# Substitutions in a helical minibinder against a nitroreductase

The starting design was an 80-residue minibinder that rested its first and third helices against a nitroreductase. All structures and binding outcomes described here were predicted by computation, and none came from an assay.

Target sequence: MNPVMRTVMRGASKLAVAVYKASGGKVGGRAAGGVPVLLLTVSGRKTGQPHTNPVGYFEHEGGYLVVGSAGGTPQDPQWFRNLRAASSAEVQVGRRAFPVSVRELTGAERDTAWTDIVLVRCPPFGKYEQKTTRKMPLALLTPTP

Starting binder: SADDLFEEFLGEFARHARLARAAGRDGERARRVYESMEQVKRDFIRAAGGGIPELFEYVFATAASFVRALWERAERLERQ

Computed backbone of the complex, before any changes:
Amino acid sequence: MNPVMRTVMRGASKLAVAVYKASGGKVGGRAAGGVPVLLLTVSGRKTGQPHTNPVGYFEHEGGYLVVGSAGGTPQDPQWFRNLRAASSAEVQVGRRAFPVSVRELTGAERDTAWTDIVLVRCPPFGKYEQKTTRKMPLALLTPTP
Amino acid sequence: SADDLFEEFLGEFARHARLARAAGRDGERARRVYESMEQVKRDFIRAAGGGIPELFEYVFATAASFVRALWERAERLERQ
């Protein structure tokens, strides 16, 4: 992705985040296929600065399962790589913002959640899987007291 | 280019948001603005062709939904 496009993408993301926050998730709270969207805030791996991104999720075990899809691109998205480095994050779901612990799913657990949750709730994710050899990483975000 | 296309979309969004707010409590006027914004969204998705980043589709949909929310607000005010 060239530098100009990267700047445009950041601006688009900031706009979407602002609209989500202003509406309490009434606007921007769902992505294509009806997938609900949360705002995920994670400290950058290198800078320590917070970055907020709209991310689709699936409710699972009292938490929020998120997918590092990046539309089937060859690399995991930056927000997921930052999430992987952090043991905690903050989410906003609708009007509620709260801290979460982060647990990446691996091996059979990841594969089962992919098949039984992600592809069941949003079958088009299977098309992203066909575009790349990488498995889409999954993380469970669990509210902390 | 894709960046020029997206900048044009942002201009259209800003214009439609202003027009929908200017409708005040006129639900029919706000509805027409929303329908125009939906057409703008469809035209820009078509002009972008295949392969636009998933984020752009989400942002286009989110912008249209924002204008829809302004139309719905106008209808609520009209009923008061």

Both binder helices lay along the target's largely nonpolar N-terminal helix, which presented Met5, Val8, Met9, Ala12 and Val19. Helix 3 also reached further, with binder Tyr58 hydrogen-bonded to the backbone of target Gly28, and binder Glu54 to target Tyr128. Each design was built on and compared with the template, meaning the best design up to that point.

## The target's N-terminal helix and the Tyr128 side

The first design carried Ala2→Leu/Pro53→Ile. Binder Ala2 had touched target Met5, and Pro53, in the loop before helix 3, had touched target Met9. The prediction suggested that the pair rendered the binder less potent than the template. No reliable placement on the target emerged. Losing proline may have loosened the entry to helix 3, but the two effects were not separated.

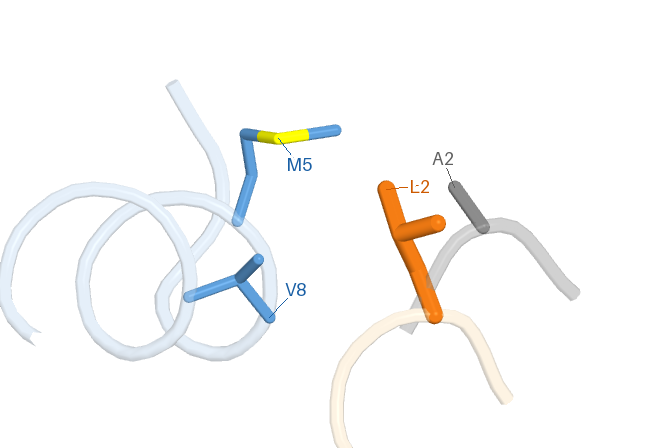
Ala2→Leu beside target Met5 and Val8, with the old side chain gray, the new one orange and target residues blue. Each close-up shows one of several predicted models, with close polar atoms joined by dashes; a bond that most other predictions lack is treated as absent in the text.

Next came Glu54→Tyr/Arg76→Glu. Binder Glu54 had both leaned on target Tyr128 and hydrogen-bonded to it, while Arg76 had no lasting contact. With this pair applied, predicted binding went down sharply. The complex could not be modelled with certainty. A bulky, neutral ring was plausibly a poor replacement for the carboxylate, although the charge reversal at 76 may have contributed.

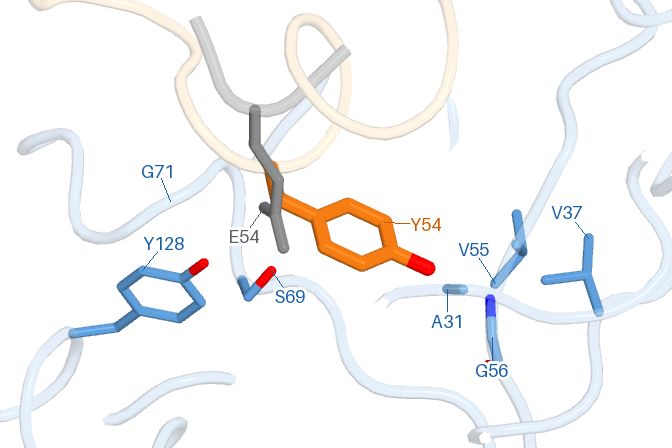
Glu54→Tyr among target Ala31, Val37, Ser69, Gly71 and Tyr128.

Phe56→Gln replaced a helix 3 ring that had covered target Met5, Val8, Met9 and Ala12. Due to this substitution, the modelled interaction was undermined. Glutamine reached only target Met9, and binder Glu54 lost its hydrogen bond to target Tyr128. In this template, the ring probably supplied nonpolar cover that its neighbours could not replace.

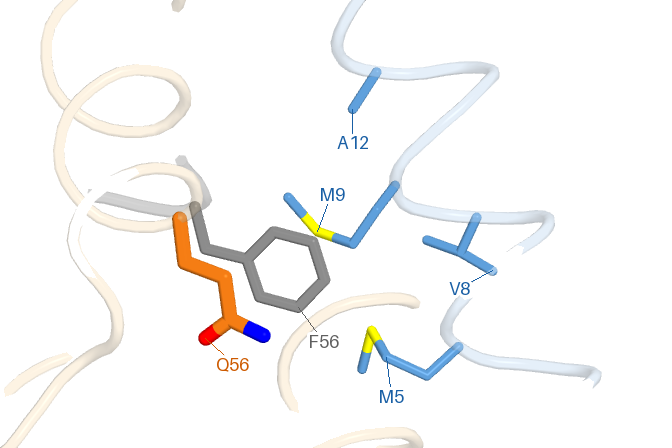
Phe56→Gln facing target Met5, Val8, Met9 and Ala12.

## Along binder helix 3 and its preceding loop

Ala69→Trp enlarged a residue far along helix 3 that had only grazed target Val27. In this case, predicted binding was essentially unaffected, and the template was retained. Tryptophan lay against target Ser23 and Val27, so extra contact at this edge apparently offered little.

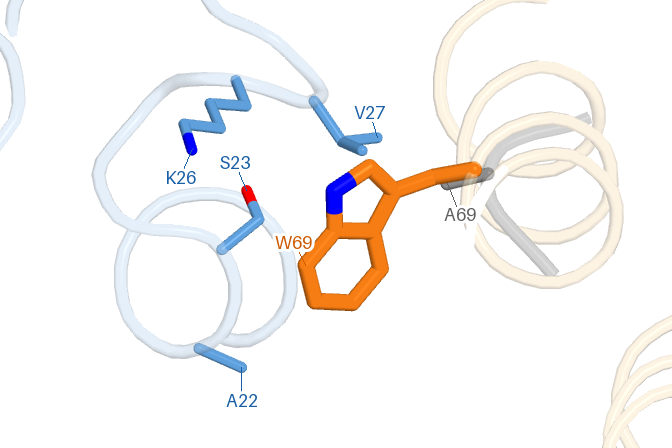
Ala69→Trp near target Ala22, Ser23, Lys26 and Val27.

Phe56→Gln/Ala61→Ile again removed the ring from the target's N-terminal helix, and enlarged a helix 3 alanine that had no regular partner. The predicted change in binding was a large decrease. No dependable binding mode was found. Lost nonpolar cover at 56 probably contributed, but contacts could not explain why the pair fared worse than Phe56→Gln alone.

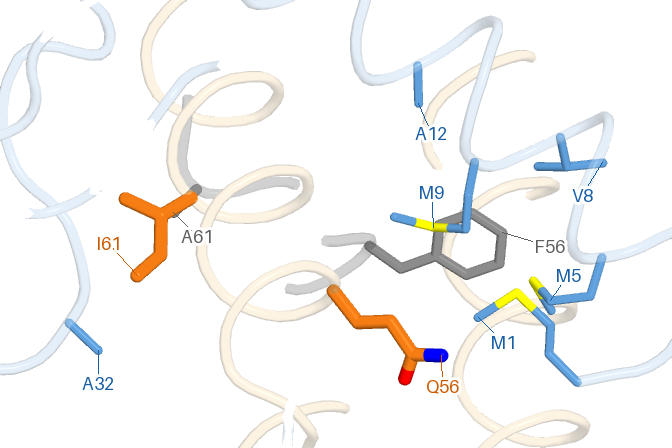
Phe56→Gln/Ala61→Ile with target Met5, Val8, Met9, Ala12 and Ala32.

In Pro53→Met/Glu72→Asp, the proline had rested on target Met9, and the glutamate had lain outside the interface. The pair appeared to make the binder less potent in the prediction, and its position on the target became uncertain. Both designs lacking Pro53 had now fallen behind, consistent with a need for its rigid backbone, though each carried a second substitution.

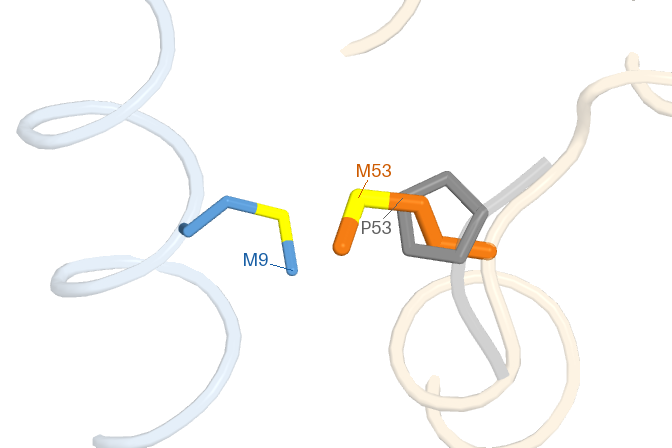
Pro53→Met next to target Met9.

Glu54→Asp/Arg76→Tyr shortened the acid that had bonded to target Tyr128 and replaced the arginine that had no stable partner. When both were applied, computed binding fell steeply. No convincing complex remained. Aspartate kept the charge but was one methylene shorter, so reach may have mattered. Both Glu54 variants also altered Arg76, however, leaving the cause open.

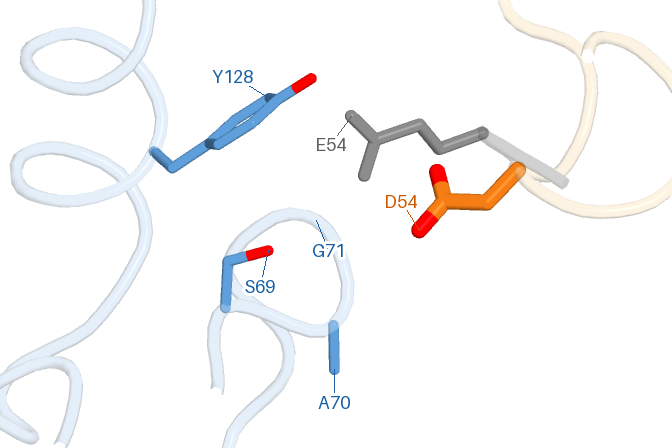
Glu54→Asp laid onto the template's pose, near target Ser69, Ala70, Gly71 and Tyr128.

Ala2→Ile/Leu55→Pro changed the alanine beside target Met5 and a leucine that had nestled against target Met9, Ala12 and Ser13. Owing to the pair, the predicted interaction was weakened. Binder Ile2 held no persistent contact, and Pro55 merely brushed target Met9. Proline lacked leucine's reach and may also have distorted the start of helix 3, although position 2 could have shared the blame.

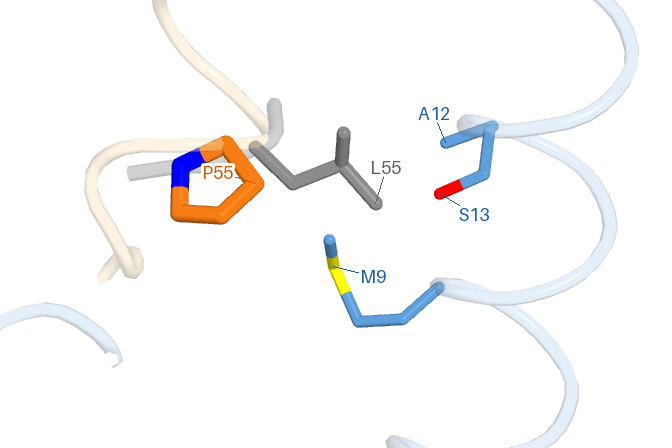
Leu55→Pro opposite target Met9, Ala12 and Ser13.

## The target strand around Ala31 and the central contacts

Ala61→Ile was then made alone, at the helix 3 position where alanine had not consistently reached the target. Here predicted binding improved greatly, and this design became the template. Binder Ile61 settled onto target Ala31 and Ala32, whose small side chains probably left room for a branched hydrocarbon to cover the strand.

The binder also shifted. Its Asp3 left target Val4, met Met5 and hydrogen-bonded to target Asn2, while binder Phe6 and Phe13 let go of target Ala12 and Leu15, respectively.

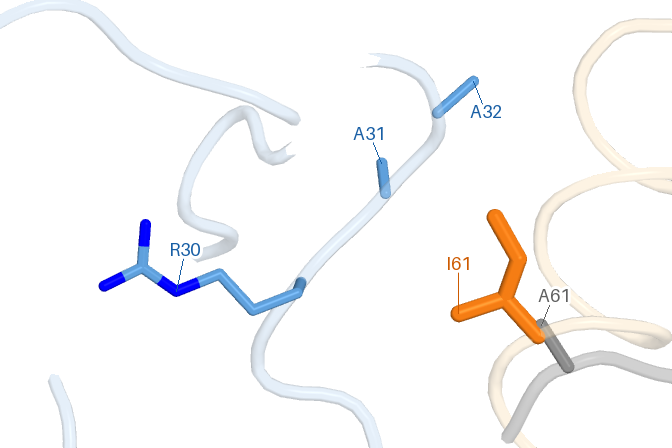
Ala61→Ile beside target Arg30, Ala31 and Ala32.

Phe6→Trp/Tyr58→Glu altered two aromatic residues. Binder Phe6 had touched target Met5, Val8 and Met9, while Tyr58 had bonded to the target's Gly28 backbone and lain among its Arg30, Ala31, Val37 and Pro54. The computed effect was a large decrease in binding, with no trustworthy placement. Putting a charge into the tyrosine's mostly nonpolar seat was a likely cause, though tryptophan may also have crowded the target helix.

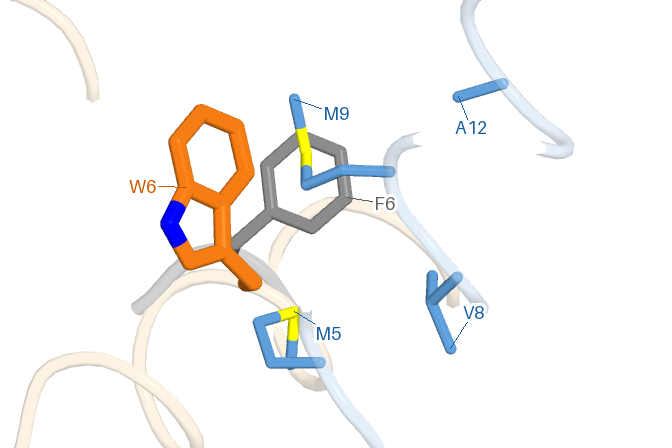
Phe6→Trp laid onto the template's pose, with target Met5, Val8, Met9 and Ala12.

Leu55→Glu replaced a leucine that, in this template, had contacted target Met9. The prediction indicated a far less potent binder. The backbone of Glu55 hydrogen-bonded to target Ser13, binder Val59 also reached Ser13, and binder Tyr58 and Thr62 met target Ala16. However, binder Glu54 lost its hold on target Gly71 and Tyr128. The new charge probably disfavoured the methionine surface and drew helix 3 into a poorer position.

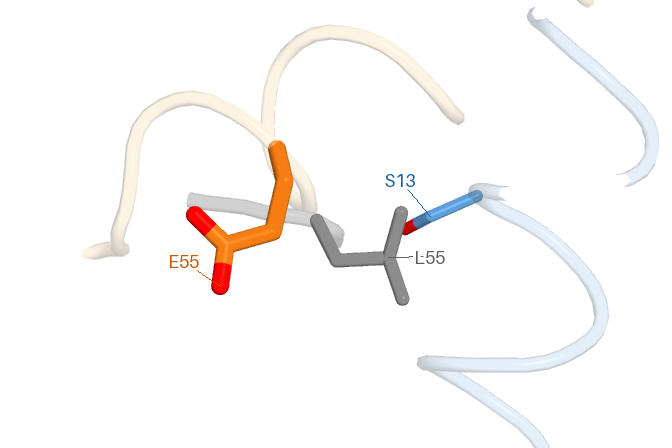
Leu55→Glu near target Ser13, with the old binder laid onto the new pose.

Ile61→Val/Ala69→Val trimmed the residue covering target Ala31 and Ala32 and enlarged the one skimming target Val27. With both valines in place, predicted binding went down markedly. The binder had no well-defined position. Shorter reach at 61 and valine's modest helix propensity at both sites were possible reasons.

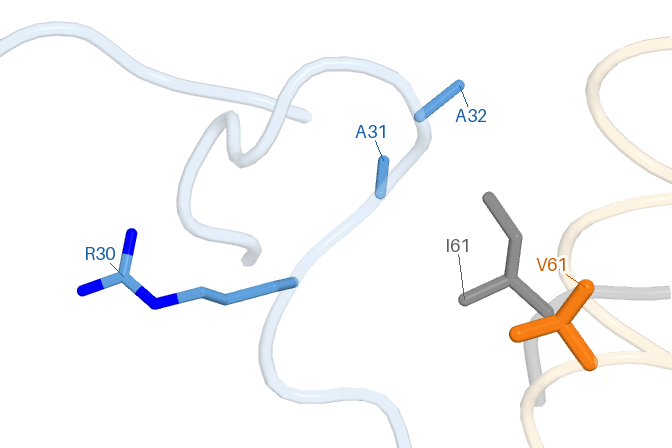
Ile61→Val facing target Arg30, Ala31 and Ala32.

## Binder helix 1 and the middle of helix 3

Glu7→Leu/Phe56→Gln changed a helix 1 glutamate that had lain on target Met5, and the phenylalanine that now touched target Met1 and Met9. Due to the pair, the modelled interaction was reinforced, and both substitutions entered the template. Leu7 covered target Met5 and Val8, and Gln56 kept target Met9. Binder Asp3 lost its bond to the target's Asn2 backbone, and Glu54 sat less closely against target Gly71.

This design differed from the earlier Phe56→Gln/Ala61→Ile design only by Leu7, which pointed to leucine as the helpful change. It probably suited the nonpolar helix better than glutamate did. Whether Gln56 added anything remained untested.

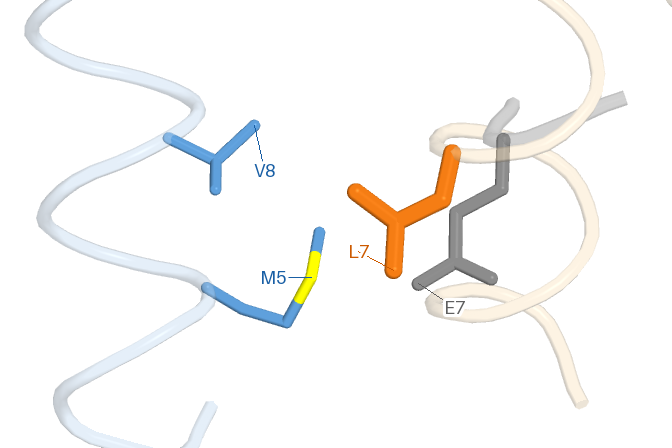
Glu7→Leu against target Met5 and Val8.

Ile61→Ser put a small polar residue where isoleucine had spanned target Ala31 and Ala32. With this substitution, predicted binding suffered. Serine made only glancing contact with target Ala32, and binder Glu54 lost its hydrogen bond to the backbone of target Gly71. As with alanine, the side chain seemed too small to brace helix 3 against the strand.

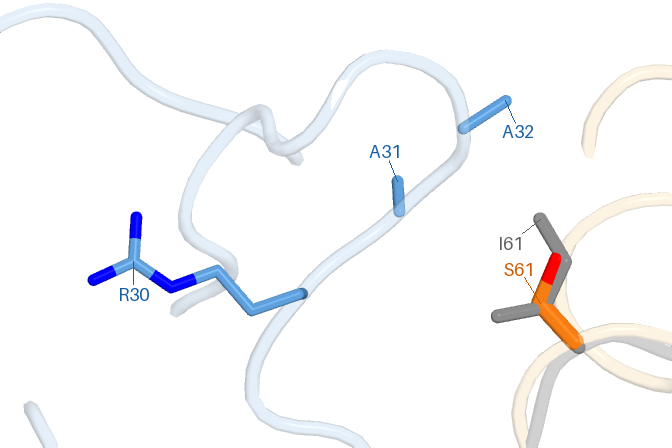
Ile61→Ser alongside target Arg30, Ala31 and Ala32.

Ala17→Val/Phe60→Ala involved residues in helices 1 and 3, neither of which had kept contact with the target. The predicted change in binding was an increase, and both were carried forward. Neither new residue engaged the target, but binder Glu54 closed onto target Gly71 again, and Phe6 left target Val8. The contacts did not clearly explain the gain, which may have reflected repacking within the binder.

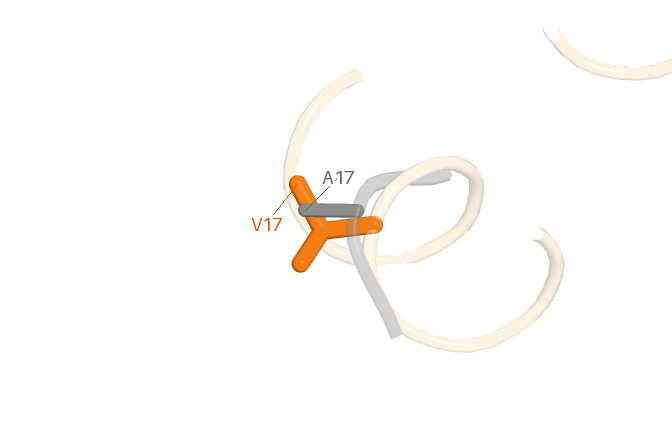
Ala17→Val, with no target residue close enough to be drawn.

Asp3→Tyr/Gly50→Gln replaced an aspartate that had touched target Met5 and a loop glycine whose backbone had hydrogen-bonded to target Lys131. The pair was predicted to render the binder far less potent than the template. No credible bound arrangement emerged. The loop may have needed a backbone shape that glycine adopts most easily, or tyrosine may have crowded the target's N-terminus.

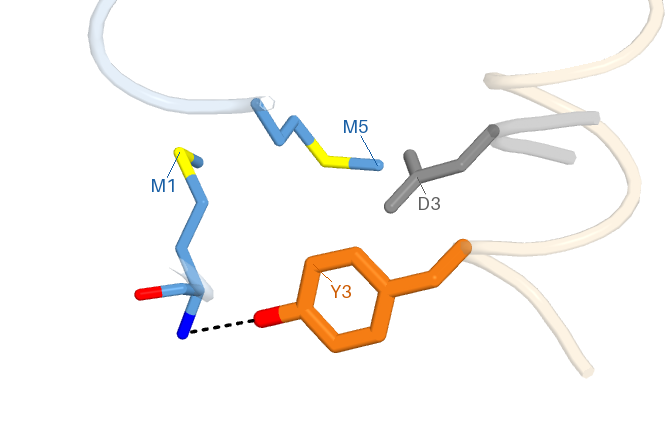
Asp3→Tyr near target Met1 and Met5.

## The whole interface

The best design overall carried Glu7→Leu/Ala17→Val/Phe56→Gln/Phe60→Ala/Ala61→Ile. It was predicted to bind far better than the starting design, and its modelled interface was well defined.

Final binder: SADDLFLEFLGEFARHVRLARAAGRDGERARRVYESMEQVKRDFIRAAGGGIPELQEYVAITAASFVRALWERAERLERQ

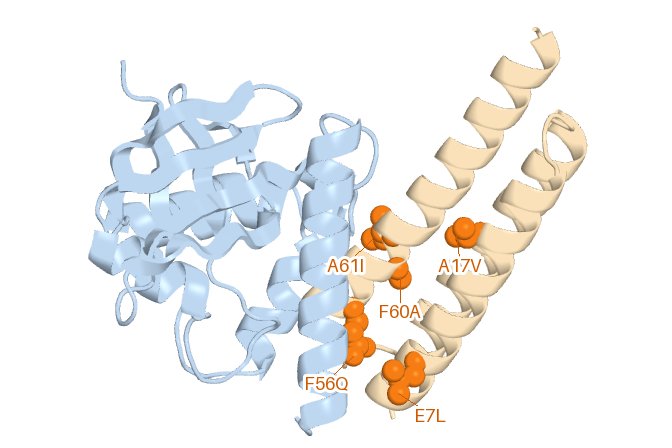
The final complex, with the target pale blue, the binder pale orange and side chains that differ from the start as orange spheres.

The predictions favored a binder that covered two nonpolar areas. On the target strand at Ala31 and Ala32, they preferred a sizeable hydrophobic residue at binder position 61, where isoleucine outranked alanine and serine. On the target's N-terminal helix, they preferred leucine over glutamate at binder positions 7 and 55, accompanied by Phe6, Val59 and Phe66. Glutamine at 56 was tolerated only alongside Leu7.

The favored design also kept binder Tyr58 bonded to the target's Gly28 backbone, and binder Glu54 bonded to target Ser69 and the backbones of Ala70 and Gly71. The case for preserving these two, and the binder's loop residues Gly50 and Pro53, rested on paired substitutions. Extra bulk at binder position 69 brought no predicted benefit. The clearest things to avoid were an acid at 55, a small side chain at 61, and removing Phe56 without other nonpolar cover for the target helix.